# Reshaping a nanobody against a Streptomyces anti-sigma factor antagonist

Our target is an anti-sigma factor antagonist from Streptomyces: MTEETSWLGGTAPDWPGGRAQNCVRVSECAEPGAWVVKVEGALDMDSMDPFAQALMAAAHRMPRVVVDASGVIFADSMFLNLLLRVRPETHVVVAAPRPNLRRLLELTGVDRVLDVCETVSDALS

Our starting nanobody, numbered sequentially along its chain: QVQLVESGGGLVQPGGSLRLSCAASGFNISRGIQSWVRQAPGEGFEWVSSIFVDGITVDGDSAKGRFTTSRDDAKNTLYLQMSNLQPEDTGVYYCATIPGFSPGHLSDSWGQGTQVTVSS

Folding the sequences together gives this model.
Amino acid sequence: MTEETSWLGGTAPDWPGGRAQNCVRVSECAEPGAWVVKVEGALDMDSMDPFAQALMAAAHRMPRVVVDASGVIFADSMFLNLLLRVRPETHVVVAAPRPNLRRLLELTGVDRVLDVCETVSDALS
Amino acid sequence: QVQLVESGGGLVQPGGSLRLSCAASGFNISRGIQSWVRQAPGEGFEWVSSIFVDGITVDGDSAKGRFTTSRDDAKNTLYLQMSNLQPEDTGVYYCATIPGFSPGHLSDSWGQGTQVTVSS
Repeated sequence: MTEETSWLGGTAPDWPGGRAQNCVRVSECAEPGAWVVKVEGALDMDSMDPFAQALMAAAHRMPRVVVDASGVIFADSMFLNLLLRVRPETHVVVAAPRPNLRRLLELTGVDRVLDVCETVSDALS
Repeated sequence: QVQLVESGGGLVQPGGSLRLSCAASGFNISRGIQSWVRQAPGEGFEWVSSIFVDGITVDGDSAKGRFTTSRDDAKNTLYLQMSNLQPEDTGVYYCATIPGFSPGHLSDSWGQGTQVTVSS
């Protein structure tokens, strides 16, 4: 199955031959009562660390952490395991998952134990 | 390299039981999320249940109270014990995993499925 990929600040890279080291971008924004962690790129074991550090720090500090997944073009079970790991510490909401990530959440049942919203605005309500 | 092989399906009467197995190779099932999904003829995939890394299971509405998901880490095998089967449980059952870190993979790994037919 061939999937398109996106890079922060550019056009989608080549696929399937563009499987080099992916660039992952993490940005954060404080909101009243919540912390938004935006992550962009292809998330796997080699690229997960910046997101994992931001997510775990936010989960320790905030009663709600919104993961803005609108830029996630690929994720594997390590991404889901990370979300489940922080679930006991904070109210985790996944916002704006693209179709591939939404399918992953559905086929694993993670969407039954985490809140999933169509937009970041909905996740903040 | 990642491979999942489902087995244990068959023809069963309503109210019967089956135990499905999913033998995994090329990765360690204890380090990820494993799921059972099914597809009835002419329908989309329906999530049946999952087992998480910590051993907690989550069941779909159709499975609650009737199906039990477990795994044997030593055999690298996932199980679905199904009881009180009904005709609406008929379909092809797949085990699914998302490989954890293999750089060459971009899609879920699924087996070829095992047929379960519940018919009087």

Every structure and effect you meet here is computed, and none has been confirmed by experiment.

## Trial 1: Phe101Met

We begin in the binder's CDR3 loop with Phe101Met, which is predicted to leave binding about the same. The phenylalanine only grazes target Asp76, while the methionine rests against target Phe74. A flexible, greasy chain beside an aromatic ring is reasonable chemistry, but it brings no clear advantage in this pose. The starting design remains our incumbent, the best so far.

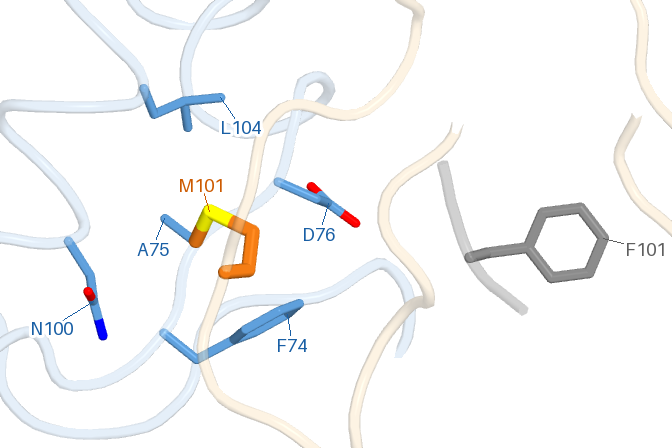
Phe101Met near target Phe74, Ala75 and Asp76, with the old binder laid onto the new pose, the old side chain gray, the new one orange and target residues blue. Each close-up shows one of several predicted models, with close polar atoms joined by dashes; the text goes by what most predictions agree on, which may be fewer bonds.

## Trial 2: Pro99Lys

Pro99Lys, in the same loop, is predicted to strengthen binding, and we carry it forward. Proline makes only glancing contact with target Asp76 and Ser77, whereas lysine forms a backbone-to-backbone hydrogen bond with Ser77.

Now notice the neighbours. Binder Phe101 gains contact with target Ile73 and a main-chain hydrogen bond to target Ala75, and binder Ser102 settles against target Phe74. Proline restricts the backbone and has no amide hydrogen to donate, so the benefit may owe more to removing proline than to adding a charge.

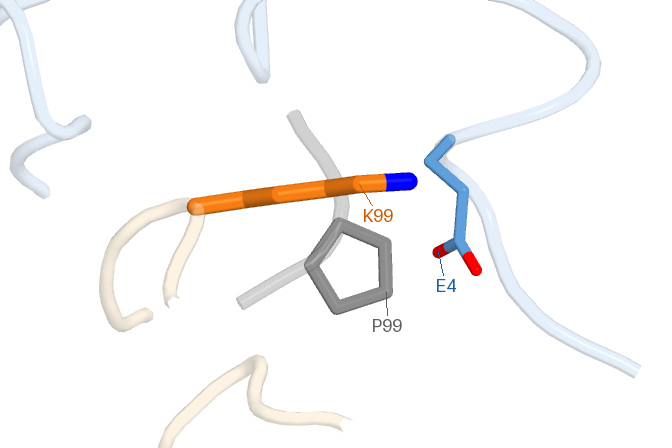
Pro99Lys with target Glu4 drawn and the old binder laid onto the new pose.

## Trial 3: Asp54His

Over in CDR2, Asp54His is predicted to weaken binding. The aspartate sits just within reach of target Asn81, and the histidine finds no lasting partner. Perhaps a short carboxylate suits that asparagine's amide better than a ring does, although so faint a contact is thin evidence. We keep the aspartate.

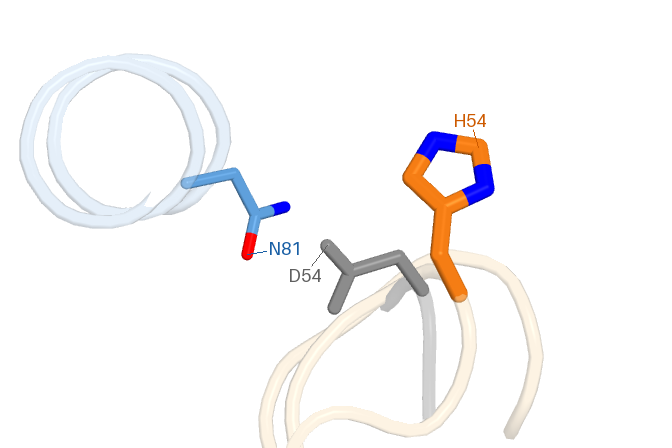
Asp54His shown with target Asn81.

## Trial 4: Ser35Thr, Asp54Glu and Phe101Trp

Here each CDR changes, through Ser35Thr, Asp54Glu and Phe101Trp, and the combination is predicted to diminish binding. Binder position 35 loses its hydrogen bond to the backbone of target Leu107. The glutamate leans on target Asn81. The tryptophan still hydrogen-bonds to target Ala75, but gives up the phenylalanine's contacts with target Val72, Leu101 and Leu104.

Elsewhere, the bond from binder Lys99 to target Ser77 disappears. There are gains too, including a hydrogen bond from binder Trp47 to the backbone of target Thr108, but apparently they do not compensate. We cannot blame any single substitution, and the incumbent stands.

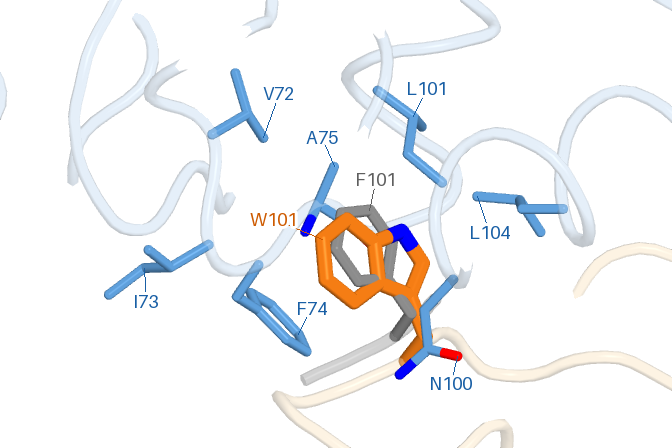
Phe101Trp among target Val72, Ile73, Phe74, Leu101 and Leu104.

## Trial 5: Phe101Met

With binder Lys99 in place, Phe101Met is predicted to boost binding, and it joins the incumbent. Like the phenylalanine it replaces, methionine lies against target Val72, Ile73, Phe74, Asn100, Leu101 and Leu104, with a main-chain hydrogen bond to Ala75.

The partners hardly change, so we can only infer that a flexible chain fits this largely hydrophobic pocket more comfortably than a rigid ring. Remember that this same substitution made no clear difference in trial 1. Its value seems to depend on how the loop is seated.

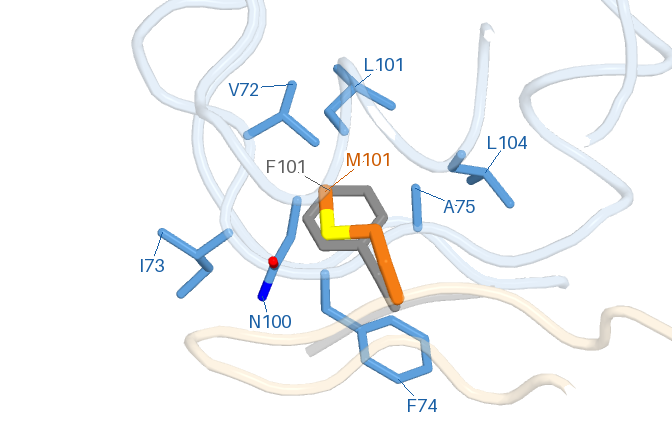
Phe101Met among target Val72, Ile73, Phe74, Asn100, Leu101 and Leu104.

## Trial 6: Met101Tyr

Staying at this position, we find that Met101Tyr is predicted to weaken binding. Tyrosine retains most of the methionine's partners and the bond to target Ala75, and even adds a hydrogen bond to the backbone of target Val72. Plausibly, that bond does not repay the cost of fitting a stiff ring and a polar hydroxyl into the pocket. Methionine stays.

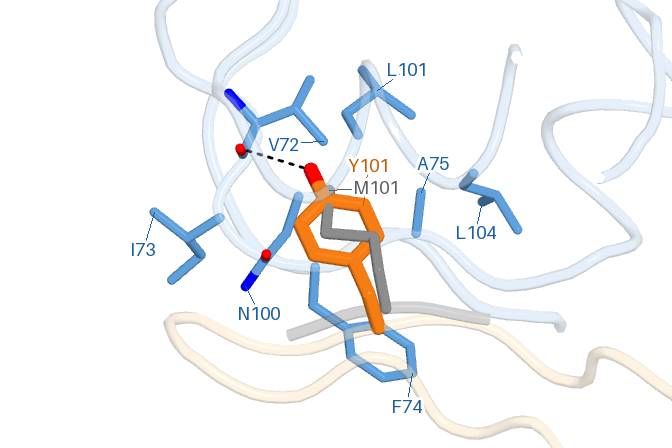
Met101Tyr with target Val72, Phe74, Ala75, Leu101 and Leu104.

## Trial 7: Phe52Trp

Phe52Trp, in CDR2, is predicted to diminish binding. The larger ring keeps target Leu84 and Val110, reaches Val113 and hydrogen-bonds to the backbone of Thr108.

Around it, though, the interface shifts. Binder Trp47 and Ser50 gain hydrogen bonds to the backbone of target Leu107, while binder Ile33, Trp47 and Trp110 lose their contacts with target Ser77, Thr108 and Leu107, respectively. The extra bulk may unsettle its neighbours, and we retain phenylalanine.

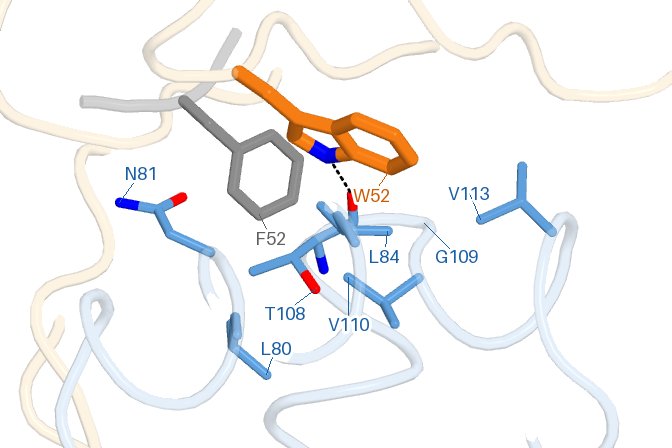
Phe52Trp beside target Leu84, Thr108, Val110 and Val113.

## Trial 8: Ile56Leu

Moving a branch point in CDR2, with Ile56Leu, is predicted to weaken binding. Isoleucine has no stable target contact here, and leucine merely brushes target Leu84 and Arg87. Binder Trp110 also loses contact with target Leu107, but the local contacts offer little explanation. The incumbent is unchanged.

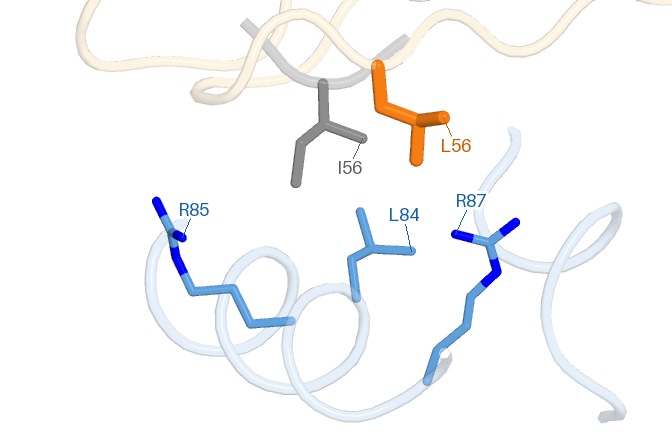
Ile56Leu near target Leu84, Arg85 and Arg87.

## Trial 9: Ile56Gln

A polar substitution at the same site, Ile56Gln, is predicted to diminish binding as well. Glutamine skims target Leu84 and Arg87, where isoleucine has no firm partner, and its amide finds no hydrogen bond on the target. Again the contacts leave the cause unclear, and isoleucine remains.

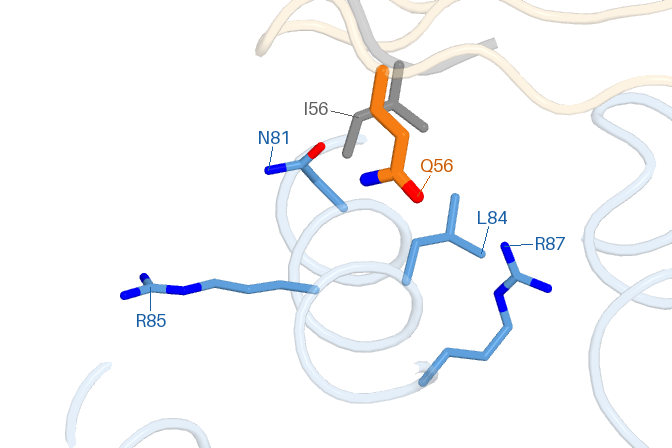
Ile56Gln near target Asn81, Leu84, Arg85 and Arg87.

## Trial 10: Val58Leu

Further along CDR2, Val58Leu is predicted to strengthen binding, giving us a new incumbent. Valine reaches only target Val113, while leucine spans target Leu84, Val110 and Val113. A salt bridge between binder Asp61 and target Arg112, present in the starting design, also returns. The likely lesson is that a little extra length lets an aliphatic side chain cover more of a hydrophobic patch.

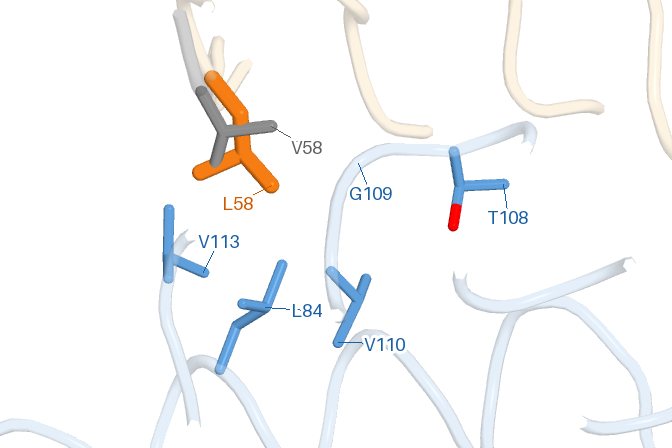
Val58Leu with target Leu84, Val110 and Val113.

## Trial 11: Leu106Val

Back in CDR3, Leu106Val leaves predicted binding essentially unchanged. Leucine lies against target Arg103 and Leu104, and valine keeps Arg103 while trading Leu104 for Asn100. That looks like an even exchange, and the incumbent holds.

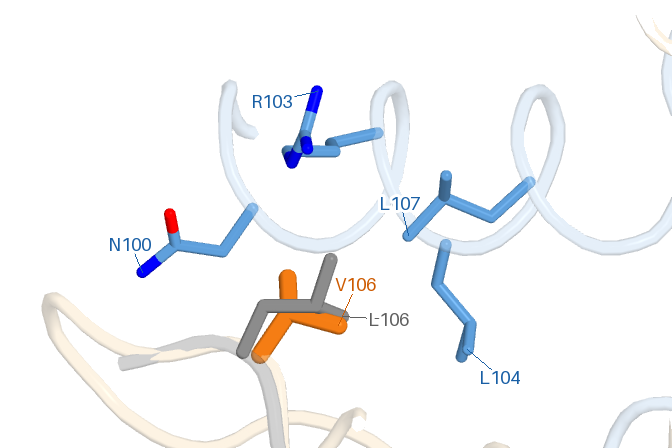
Leu106Val beside target Asn100, Arg103, Leu104 and Leu107.

## Trial 12: Ile33Val

Trimming a CDR1 side chain with Ile33Val is predicted to make little difference to binding. The smaller residue stays on target Thr108 but lets go of target Ser77, while binder Phe52 picks up contact with target Thr108. The loss and gain may cancel, and the substitution is not adopted in this trial.

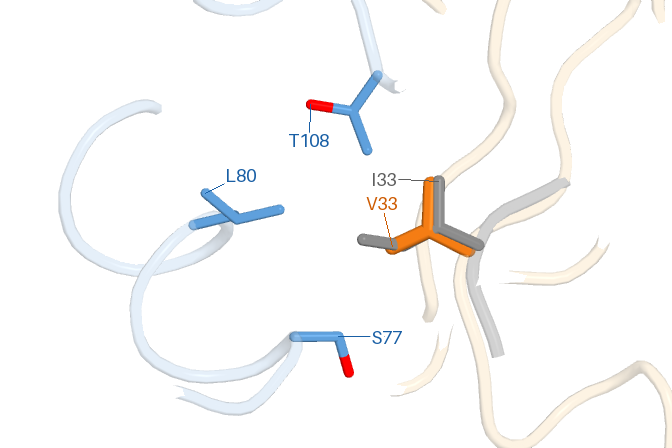
Ile33Val with target Ser77, Leu80 and Thr108.

## Trial 13: Ser50Lys

Ser50Lys, in CDR2, is predicted to weaken binding severely. Serine nestles against target Thr108 and hydrogen-bonds to its backbone. With lysine, the binder cannot be placed reliably on the target, so we have no new contacts to interpret. Presumably a long, charged chain cannot fit where the small hydroxyl sits. We keep serine.

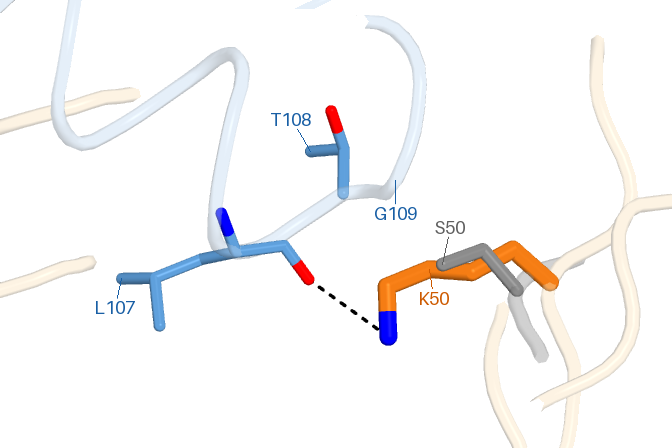
Ser50Lys with target Leu107, Thr108 and Gly109.

## Trial 14: Ile33Val, His105Gly and Leu106Val

Together, Ile33Val in CDR1 and His105Gly and Leu106Val in CDR3 are predicted to boost binding, and all three enter the incumbent. As before, binder Val33 keeps target Thr108 and drops Ser77, and binder Phe52 gains target Thr108. Glycine, like the histidine, has only marginal contact with target Asn100.

This time, however, binder Val106 holds target Arg103 and Leu104 and adds Leu107, and the backbone of binder Pro103 hydrogen-bonds to target Asn100. Each valine was neutral alone, so glycine may let the loop settle differently. But we never see His105Gly by itself, and the credit belongs to the combination.

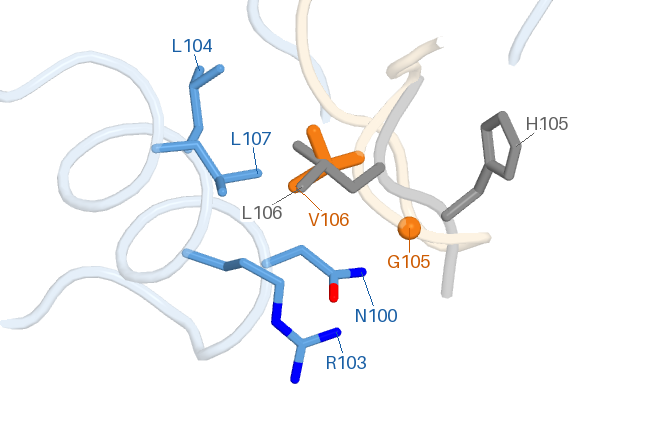
Leu106Val and His105Gly beside target Asn100, Arg103, Leu104 and Leu107.

## Trial 15: Ile56Leu

On this incumbent, Ile56Leu is predicted neither to strengthen nor to weaken binding appreciably. The binder's isoleucine now rests on target Leu84, and leucine does the same. The penalty of trial 8 is gone, perhaps because either isomer can now reach that hydrophobic partner. We stay with isoleucine.

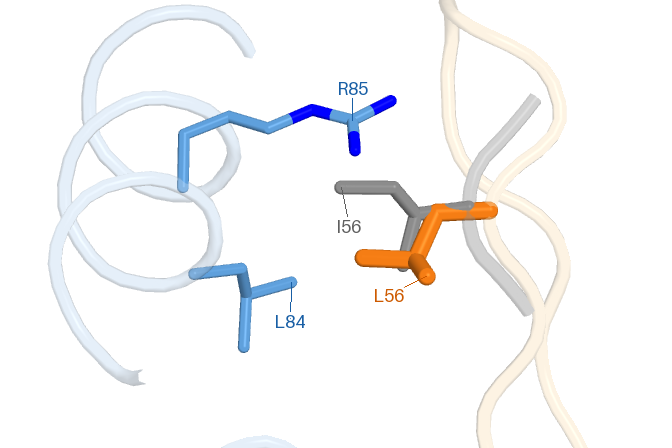
Ile56Leu beside target Leu84 and Arg85.

## Trial 16: Gly100Pro

In CDR3, Gly100Pro is predicted to diminish binding sharply. Glycine makes only light contact with target Ala75, Asp76 and Leu104, whereas proline presses against target Phe74, Ala75 and Asp76.

The cost appears on either side. Binder Lys99 loses its main-chain bond to target Ser77, and binder Met101 loses both its bond to target Ala75 and its contact with target Ile73. Glycine probably permits a backbone shape that proline cannot adopt, and the incumbent keeps it.

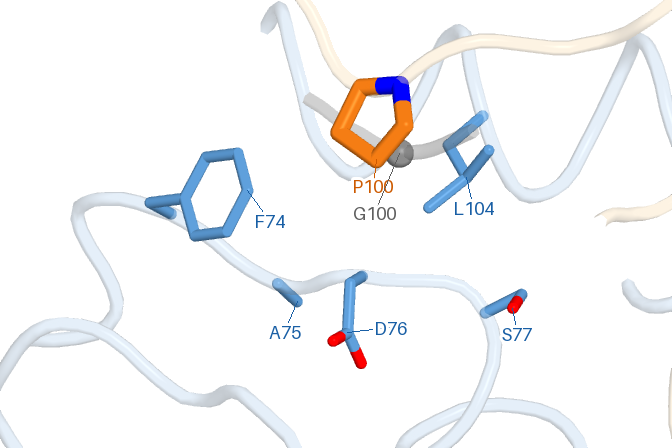
Gly100Pro with target Phe74, Ala75, Asp76 and Ser77.

## Trial 17: Gly104Asp

Gly104Asp, also in CDR3, is predicted to leave binding much as it is. Both residues sit at the fringe of the interface, just grazing target Asn100, so there seems to be room for a side chain but little for it to do. The glycine stays.

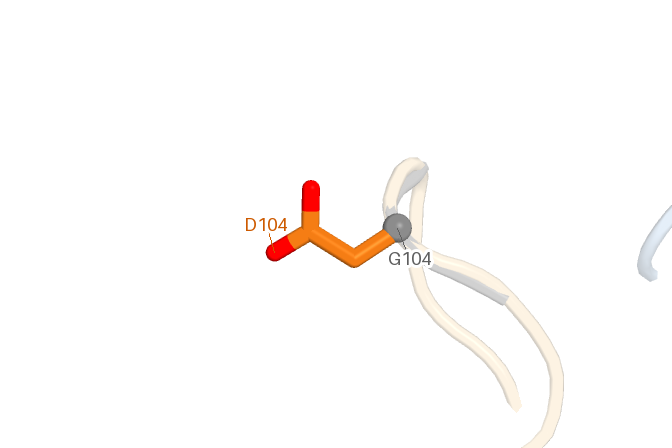
Gly104Asp, with no target residue close enough to be drawn.

## What this target wants from a binder

Our best design overall comes from trial 14 and carries Ile33Val, Val58Leu, Pro99Lys, Phe101Met, His105Gly and Leu106Val. Together, these are predicted to strengthen binding greatly over the start, and the interface is modelled with confidence.

Here is its sequence: QVQLVESGGGLVQPGGSLRLSCAASGFNISRGVQSWVRQAPGEGFEWVSSIFVDGITLDGDSAKGRFTTSRDDAKNTLYLQMSNLQPEDTGVYYCATIKGMSPGGVSDSWGQGTQVTVSS

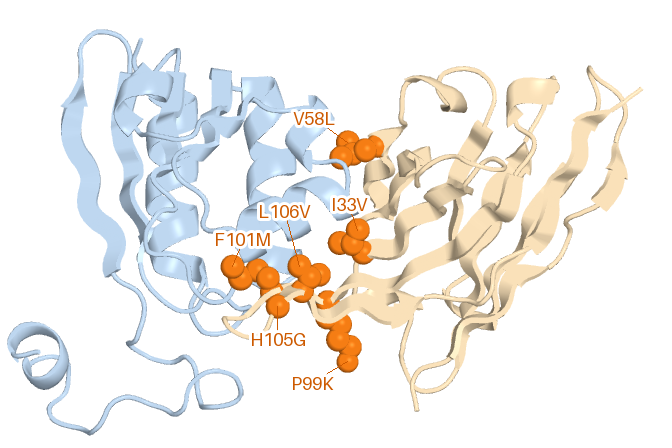
The whole final complex, with the target pale blue, the binder pale orange and the side chains that differ from the start as orange spheres.

First, the predictions favor a CDR3 whose backbone pairs with the target's, binder Lys99 with target Ser77 and binder Met101 with target Ala75. That means avoiding proline at binder positions 99 and 100, and keeping glycine at 100. Once the loop is seated, methionine is preferred to the aromatics tried in the pocket lined by target Ile73, Phe74, Leu101 and Leu104. Binder Val33, Gly105 and Val106 are favored as a set.

Second, they favor medium-sized hydrophobic side chains over target Leu84, Val110 and Val113. Binder Phe52 and Leu58 cover this patch, with Ile56 at its edge, and tryptophan at binder position 52 is disfavored.

Third, they favor small hydroxyl side chains at binder positions 35 and 50, hydrogen-bonded to the backbone of target Leu107 and Thr108, with the binder's framework Trp47 and Trp110 lying alongside. Lysine at binder position 50 is especially to be avoided. Throughout, a new contact is no guarantee of better predicted binding, particularly when it comes at the cost of these backbone hydrogen bonds.